Q: What is the target?

A: An adenylate/guanylate cyclase domain-containing protein from a Rhodospirillales bacterium, possibly just one domain of it.

Q: Here is its sequence: MRTLNEYFAALSEVIDRHGGAINQFQGDAMLVTFNTVTTDADHAASAVKTALGIQRVTEQRLFRGDIRLRTRCGVNTGKIVSGAIGTTDRLLYTVHGDEVNIAARLEQLNKEYGSYVLVTEQTAQAAGSDFTFDVVGEVTVRGRAAPTCVMTVKAE

And the starting nanobody: QVQLVESGGGLVQPGGSLRLSCAASGIIGPIVATGWYRQAPGKQRELVARSPRKLAPYYADSVKGRFTISRDNDKSTVYLQMNSLKPEDTAVYYCNIEVPDDSFTLDEVSWGQGTQVTVSS

This is the structural model for those sequences.
């Protein structure tokens, strides 16, 4: 049977390498943030490198048997609300807001395209020229008049 | 149960062409992606070409411009057209078909027996 612990350990190593912070699990999904716990002026590039690094690790796992473990990634960039909630016995660092929900929608949208990494236009603009981005569609964001472009990415 | 049968391999001289076929049966649900992988002796299986459902196909750098993945719209048959073959392309070629996860599971991926491609040196 599959070993989720080995899977999460491999993903965590890639995330840590690029300075990401894992904020929560929801089933087999993770929310990873950059420039929240530690300062990172290049947080969009770090997020894209993390998503691409995860793809390299999960592709290698295709050859360990009959079990294929693939990770769909949605990446968005923007202002988020974060804070600590709890008592003196327990503090929970939380992250939420519309920008987080957009990343979750991109993760889901991968199924429709047959892709594993989708990023928003904002992420592409902030990540810089070390990557190649191609527009593949749009998503509608609550409270915004215009939809946001969704893009695929690969390293240059 | 998904069954994949690769065919079309063989022995060919450098610069030659081959067309691989993958006949798939037992598929339930829409295909999310199709692909071809290869494994040379002593090496790990590597991606050669992948065709996502709604995106352009992509290829390993070593085959870009020489290989073309395609499929038959009316049936679950996947093709790999291989042109300008080189000795470095010698490997067993496997097809792969990805079906969406309608339920929360990590899907087992069925592989066929593969088809040998040998490019004479």

Where is the site?

A: It takes in target Asp28, the stretch from Leu62 to Arg72, and a helix and loop from Glu107 to Tyr116. Numbering is sequential along each chain, not by an antibody scheme. All structures and outcomes here are computed, so read them as plausible estimates rather than measurements. Each step makes replacements in the binder and is compared with the reference, the best design so far.

Q: I'm curious whether Val32 to Asn in CDR1, with Arg50 to Tyr, Pro52 to Thr and Arg53 to Met in CDR2, holds the target more firmly.

A: No, less firmly, by prediction. Neither this variant nor the start can be placed reliably on the target, so contacts offer no explanation.

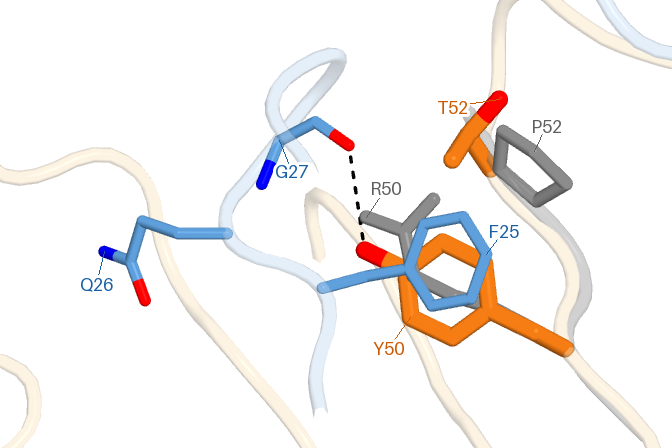
Arg50 to Tyr and Pro52 to Thr, superposed near target Phe25, Gln26 and Gly27, with old side chains gray, new ones orange and target residues blue. The close-ups each come from a single predicted structure, whose polar contacts are dashed; a bond that most other predictions lack is treated as absent in the text.

Q: Is binding preserved with Glu98 to Met, Phe104 to Leu and Asp107 to Ser, all in CDR3?

A: No, predicted binding is reduced. The loop sheds two negative charges, but its position on the target stays uncertain.

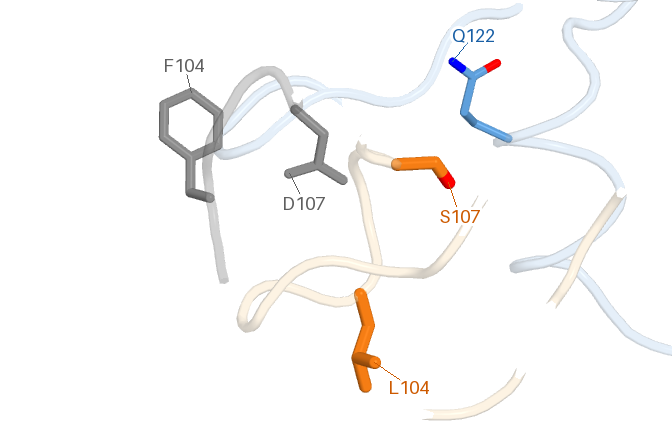
Phe104 to Leu and Asp107 to Ser, superposed near target Gln122.

Q: Do Val32 to Pro, Lys54 to Arg, Asn96 to Phe and Asp101 to Gln reduce affinity?

A: Yes, they are expected to. These changes span all three loops, with no dependable contacts to interpret.

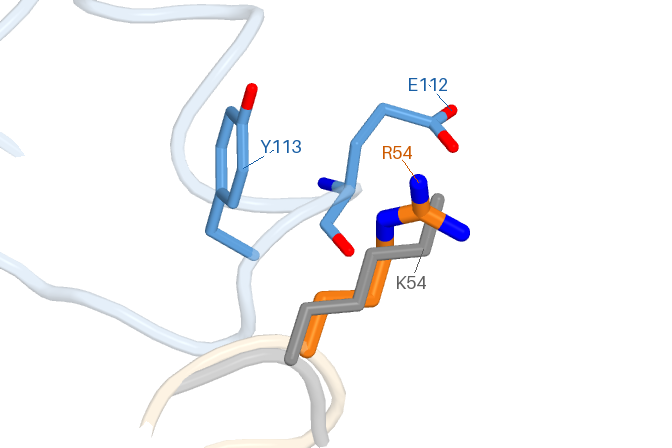
Lys54 to Arg beside target Glu112 and Tyr113.

Q: True or false: Leu55 to Val with Glu108 to Met changes binding very little.

A: False; modelled binding deteriorates. The pose remains unresolved, and so does the reason.

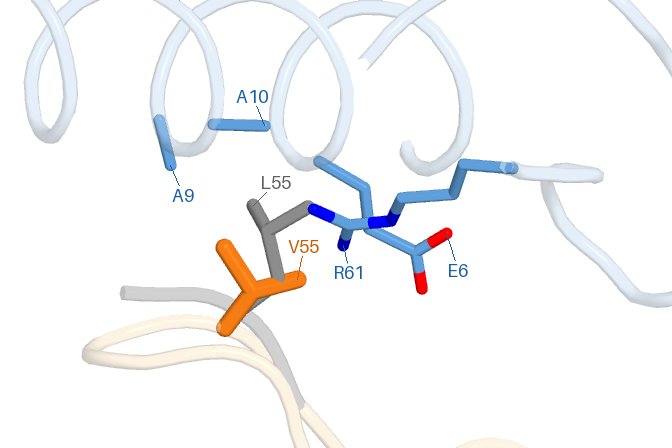
Leu55 to Val, superposed near target Glu6, Ala9, Ala10 and Arg61.

Q: Would Arg53 to Tyr and Val109 to Ile help or hurt?

A: Hurt, the prediction says. An aromatic ring in CDR2 and extra bulk in CDR3 yield no trustworthy interface.

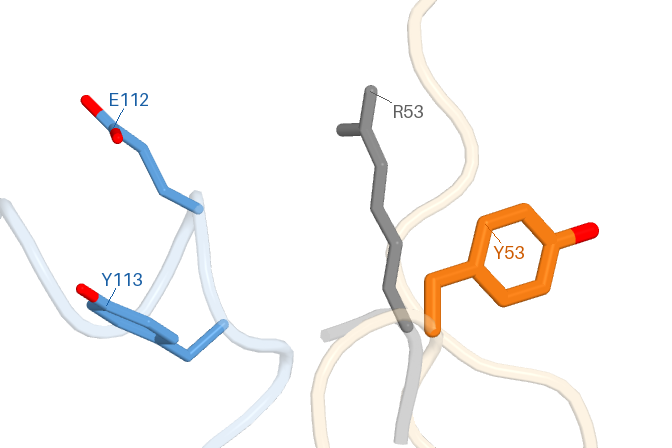
Arg53 to Tyr beside target Glu112 and Tyr113.

Q: Do Arg50 to Ser, Leu55 to Met and Asp101 to Arg give a firmer hold?

A: No, the computed hold is weaker, again without a settled pose to explain it. The start remains the reference.

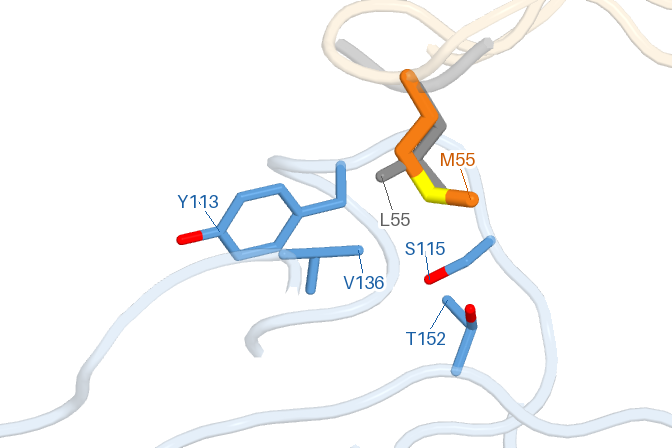
Leu55 to Met among target Tyr113, Ser115, Val136 and Thr152.

Q: Does binding survive Val32 to Thr and Asp107 to Asn?

A: It survives and is predicted to improve greatly, making this the reference. A well-defined pose appears, with Thr32 resting against target Lys111. Asn107 pairs its backbone with that of target Arg70, and both touches and hydrogen-bonds to target Arg72 and Tyr116. Its amide can donate hydrogen bonds as well as accept them, which may suit this spot better than Asp, though the credit cannot be divided between the replacements.

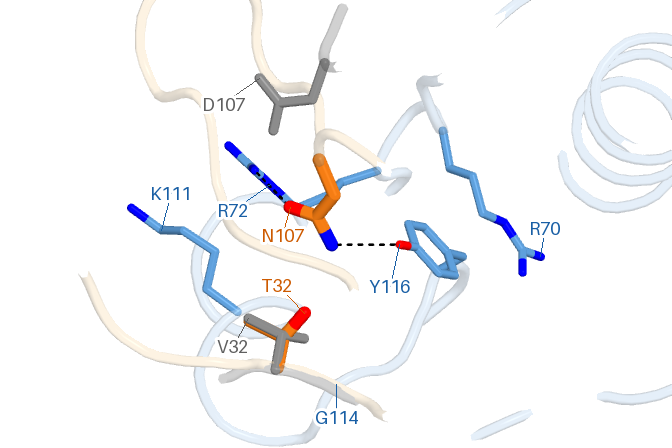
Asp107 to Asn and Val32 to Thr, superposed near target Arg70, Arg72, Lys111 and Tyr116.

Q: Do Ala33 to Ile, Lys54 to Leu, Leu55 to Arg and Asn107 to Ile lower affinity?

A: Yes, sharply in the prediction, and the pose becomes unreliable. In the reference, Ala33 grazes target Gly114, Lys54 forms a salt bridge with target Glu112, and Leu55 lies against target Tyr113 and Val136. Losing that charge pair, charging a hydrophobic contact and removing the Asn107 amide could each contribute.

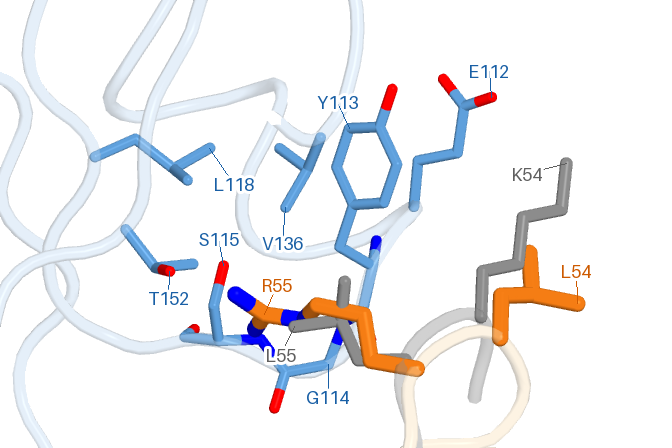
Leu55 to Arg and Lys54 to Leu, superposed near target Glu112, Tyr113 and Val136.

Q: True or false: Thr32 to Asp, Thr105 to Gln and Asn107 to Tyr make little difference.

A: False; predicted binding falls steeply, leaving no clear pose. Thr105 sits against target Ala29 and Glu107 and pairs backbones with target Arg72. Larger side chains at 105 and 107 may crowd that pairing, although Asp32 could also be responsible.

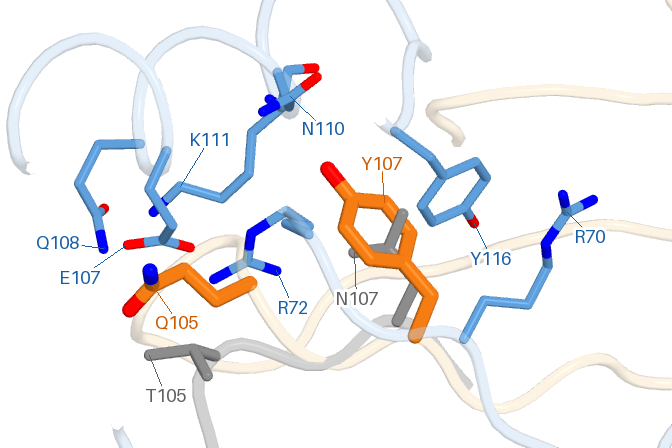
Asn107 to Tyr and Thr105 to Gln, superposed near target Arg70, Arg72, Glu107 and Tyr116.

Q: Would Lys54 to Arg, Asp101 to Ile and Phe104 to Ser help or hurt the interaction?

A: Help, as modelled, and this becomes the reference. Arg54 keeps the salt bridge to target Glu112, while position 101 swaps a glancing contact with target Arg72 for one with Leu69. Where Phe104 leans on target Leu4 and Asp28, Ser104 hydrogen-bonds to Asp28 and, through backbone, to target Arg72. A hydroxyl plausibly suits that acid better than a ring does. Binder Thr105 also gains a bond to target Asp28, though binder Glu98 loses its salt bridge with target Arg70.

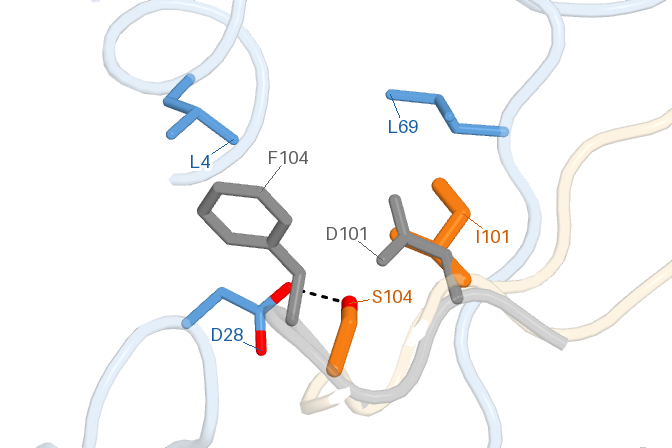
Phe104 to Ser and Asp101 to Ile near target Leu4, Asp28 and Leu69.

Q: Is the target held more firmly after Asp102 to Pro, Ser103 to Ala, Leu106 to Tyr and Glu108 to Leu?

A: Yes, more firmly by prediction, so all four enter the reference. Positions 102 and 103 make no lasting contact before or after. Leu106 touches target Tyr7 and Thr71, whereas the broader Tyr106 spans target Phe8, Asp28, Leu69 and Thr71, keeping the backbone bond to target Arg72. Leu108 settles against target Arg68, which Glu only brushes. Fuller packing is a likely reason, though no replacement is isolated.

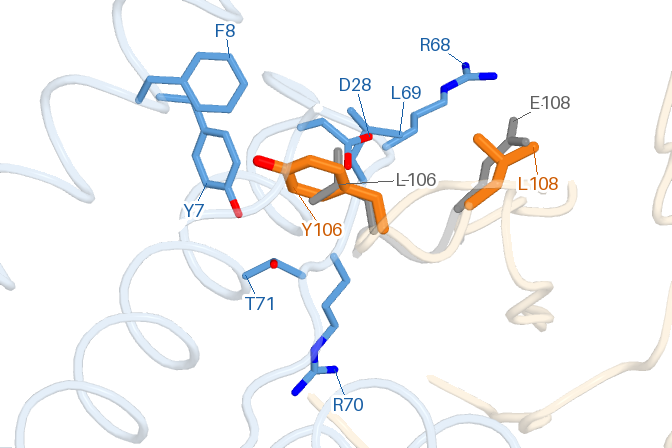
Leu106 to Tyr and Glu108 to Leu near target Phe8, Asp28, Arg68, Leu69 and Thr71.

Q: Is binding preserved with Ala33 to Gly, Pro52 to Glu, Leu55 to Val and Ile101 to Leu?

A: No, it is expected to drop heavily, and the placement turns uncertain. Pro52 sits against target Gly114, where a flexible, charged Glu may fit poorly. The shorter Val55 may also fall short of target Tyr113 and Val136.

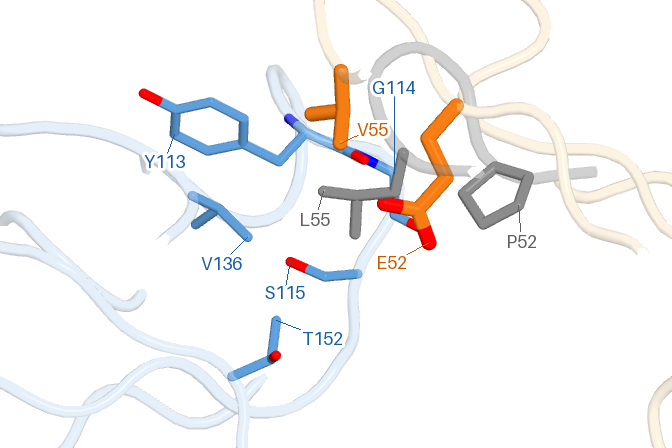
Pro52 to Glu and Leu55 to Val near target Tyr113, Gly114 and Val136.

Q: Do Arg50 to Leu, Arg54 to Trp, Leu55 to Lys and Pro100 to Ala weaken affinity?

A: Yes, computed affinity is much lower, with no reliable pose. Arg50 lies near the like charge of target Arg70, but it also hydrogen-bonds to the backbone of target Gly114, which a Leu side chain cannot do. Trp54 removes a positive charge beside target Glu112, and Lys55 puts one on a hydrophobic patch. Any of these might matter.

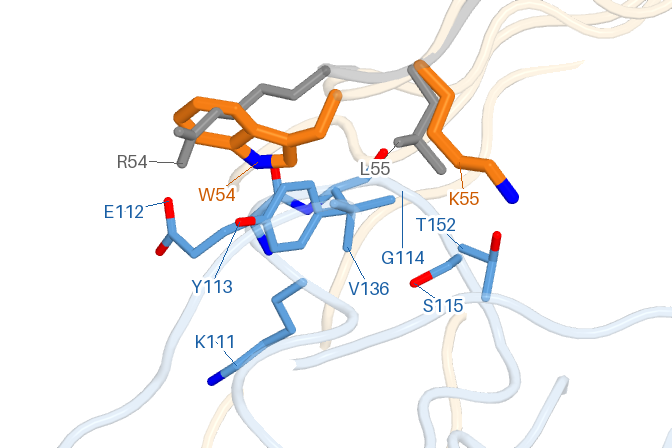
Arg54 to Trp and Leu55 to Lys, superposed near target Glu112, Tyr113 and Val136.

Q: True or false: Pro100 to Ser, Tyr106 to Asn, Asn107 to Met and Leu108 to Ile barely alter binding.

A: False; predicted binding deteriorates badly, although the pose holds. Ser100 still meets target Lys111. Asn106 hydrogen-bonds to target Asp28 and Thr71 but no longer reaches Phe8. Met107 keeps the backbone pairing with target Arg70 yet loses the hydrogen bonds to Arg72 and Tyr116, and Ile108 only skims target Arg68 and Leu69. The new contacts apparently cannot offset these losses.

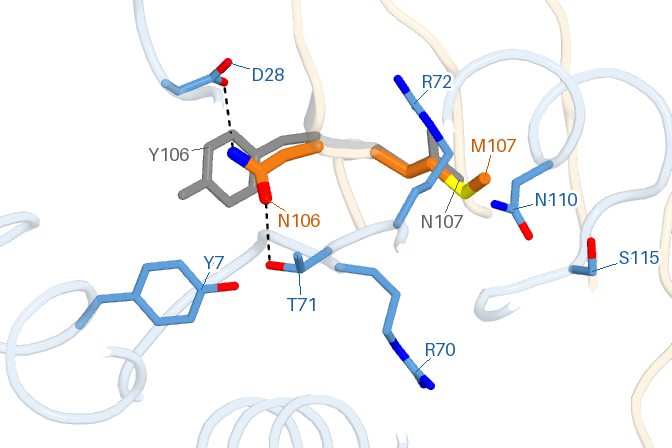
Asn107 to Met and Tyr106 to Asn near target Asp28, Arg70, Thr71 and Arg72.

Q: Would Ile28 to Thr, Tyr58 to Val and Pro100 to Ala help or hurt?

A: Neither, really, in the prediction, so the reference stands. Binder positions 28 and 58 have no steady contact either way, and Ala100 meets target Lys111 as Pro does. This suggests that the earlier loss involving Ala100 comes from the accompanying CDR2 replacements.

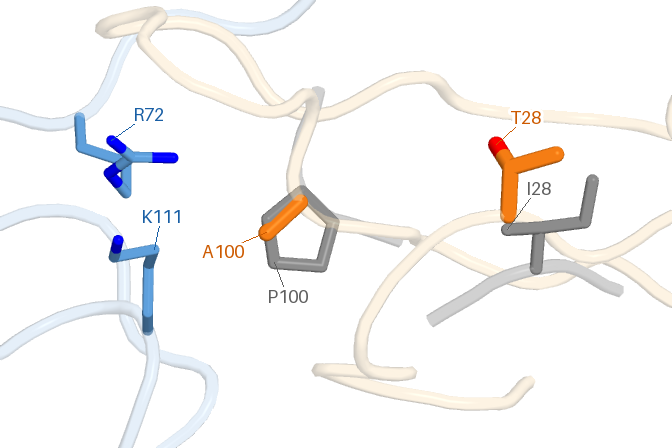
Pro100 to Ala and Ile28 to Thr, with target Arg72 and Lys111.

Q: I wonder whether Thr32 to Ser, Arg53 to Gln, Arg54 to Met and Leu108 to Lys tighten the hold.

A: No, the modelled hold is far looser and the pose is in doubt. Arg53 and Arg54 both lie against target Glu112 and bond to the backbone of target Tyr113, so neutralizing them may cost attraction. Lys108 could be repelled by target Arg68, and Ser32 offers target Lys111 less surface.

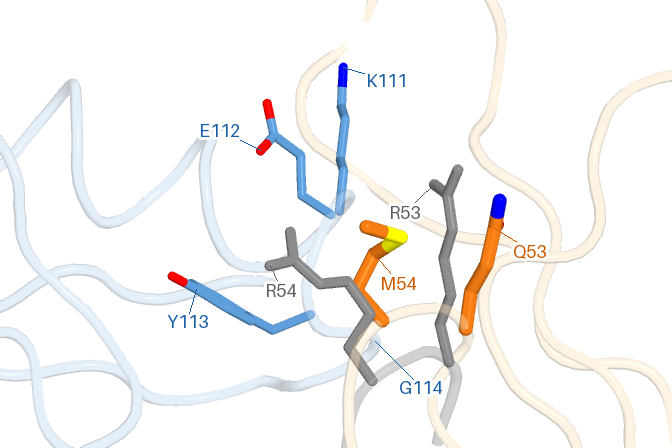
Arg54 to Met and Arg53 to Gln near target Glu112 and Tyr113.

Q: Which design is best overall?

A: The one from the step introducing Tyr106, predicted to bind far better than the start. It carries Thr32, Arg54, Ile101, Pro102, Ala103, Ser104, Tyr106, Asn107 and Leu108.

Its sequence: QVQLVESGGGLVQPGGSLRLSCAASGIIGPITATGWYRQAPGKQRELVARSPRRLAPYYADSVKGRFTISRDNDKSTVYLQMNSLKPEDTAVYYCNIEVPIPASTYNLVSWGQGTQVTVSS

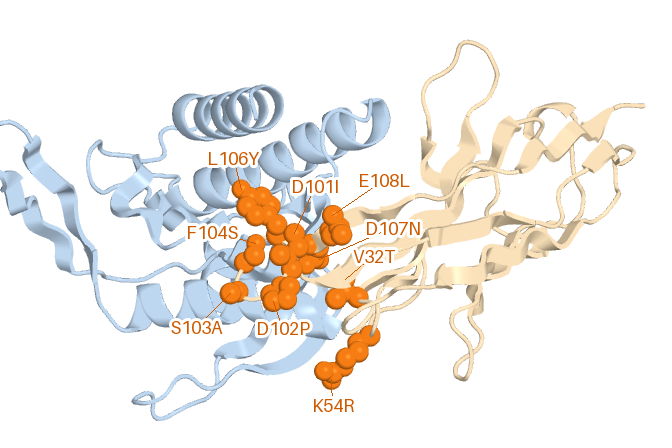
The final complex, with the target pale blue, the binder pale orange and side chains that differ from the start as orange spheres.

Q: What does this target want from a binder?

A: The predictions favor a CDR3 that pairs its backbone along target Arg68 to Arg72. That loop does best with small hydroxyl side chains at 104 and 105 near target Asp28, an aromatic at 106 reaching target Phe8, Asn at 107 for target Arg72 and Tyr116, and Leu at 108 against target Arg68.

In CDR2 they favor keeping Arg50 and Pro52 by target Gly114, positive charges at 53 and 54 by target Glu112, and Leu55 against target Tyr113 and Val136. Thr32 meets target Lys111, and framework Tyr37 and Trp111 cover target Phe63.

They disfavor a charge at 55, losing the charge at 54, shrinking 106, and bulky or hydrophobic residues at 107. Since replacements always come in groups, each of these preferences is an inference.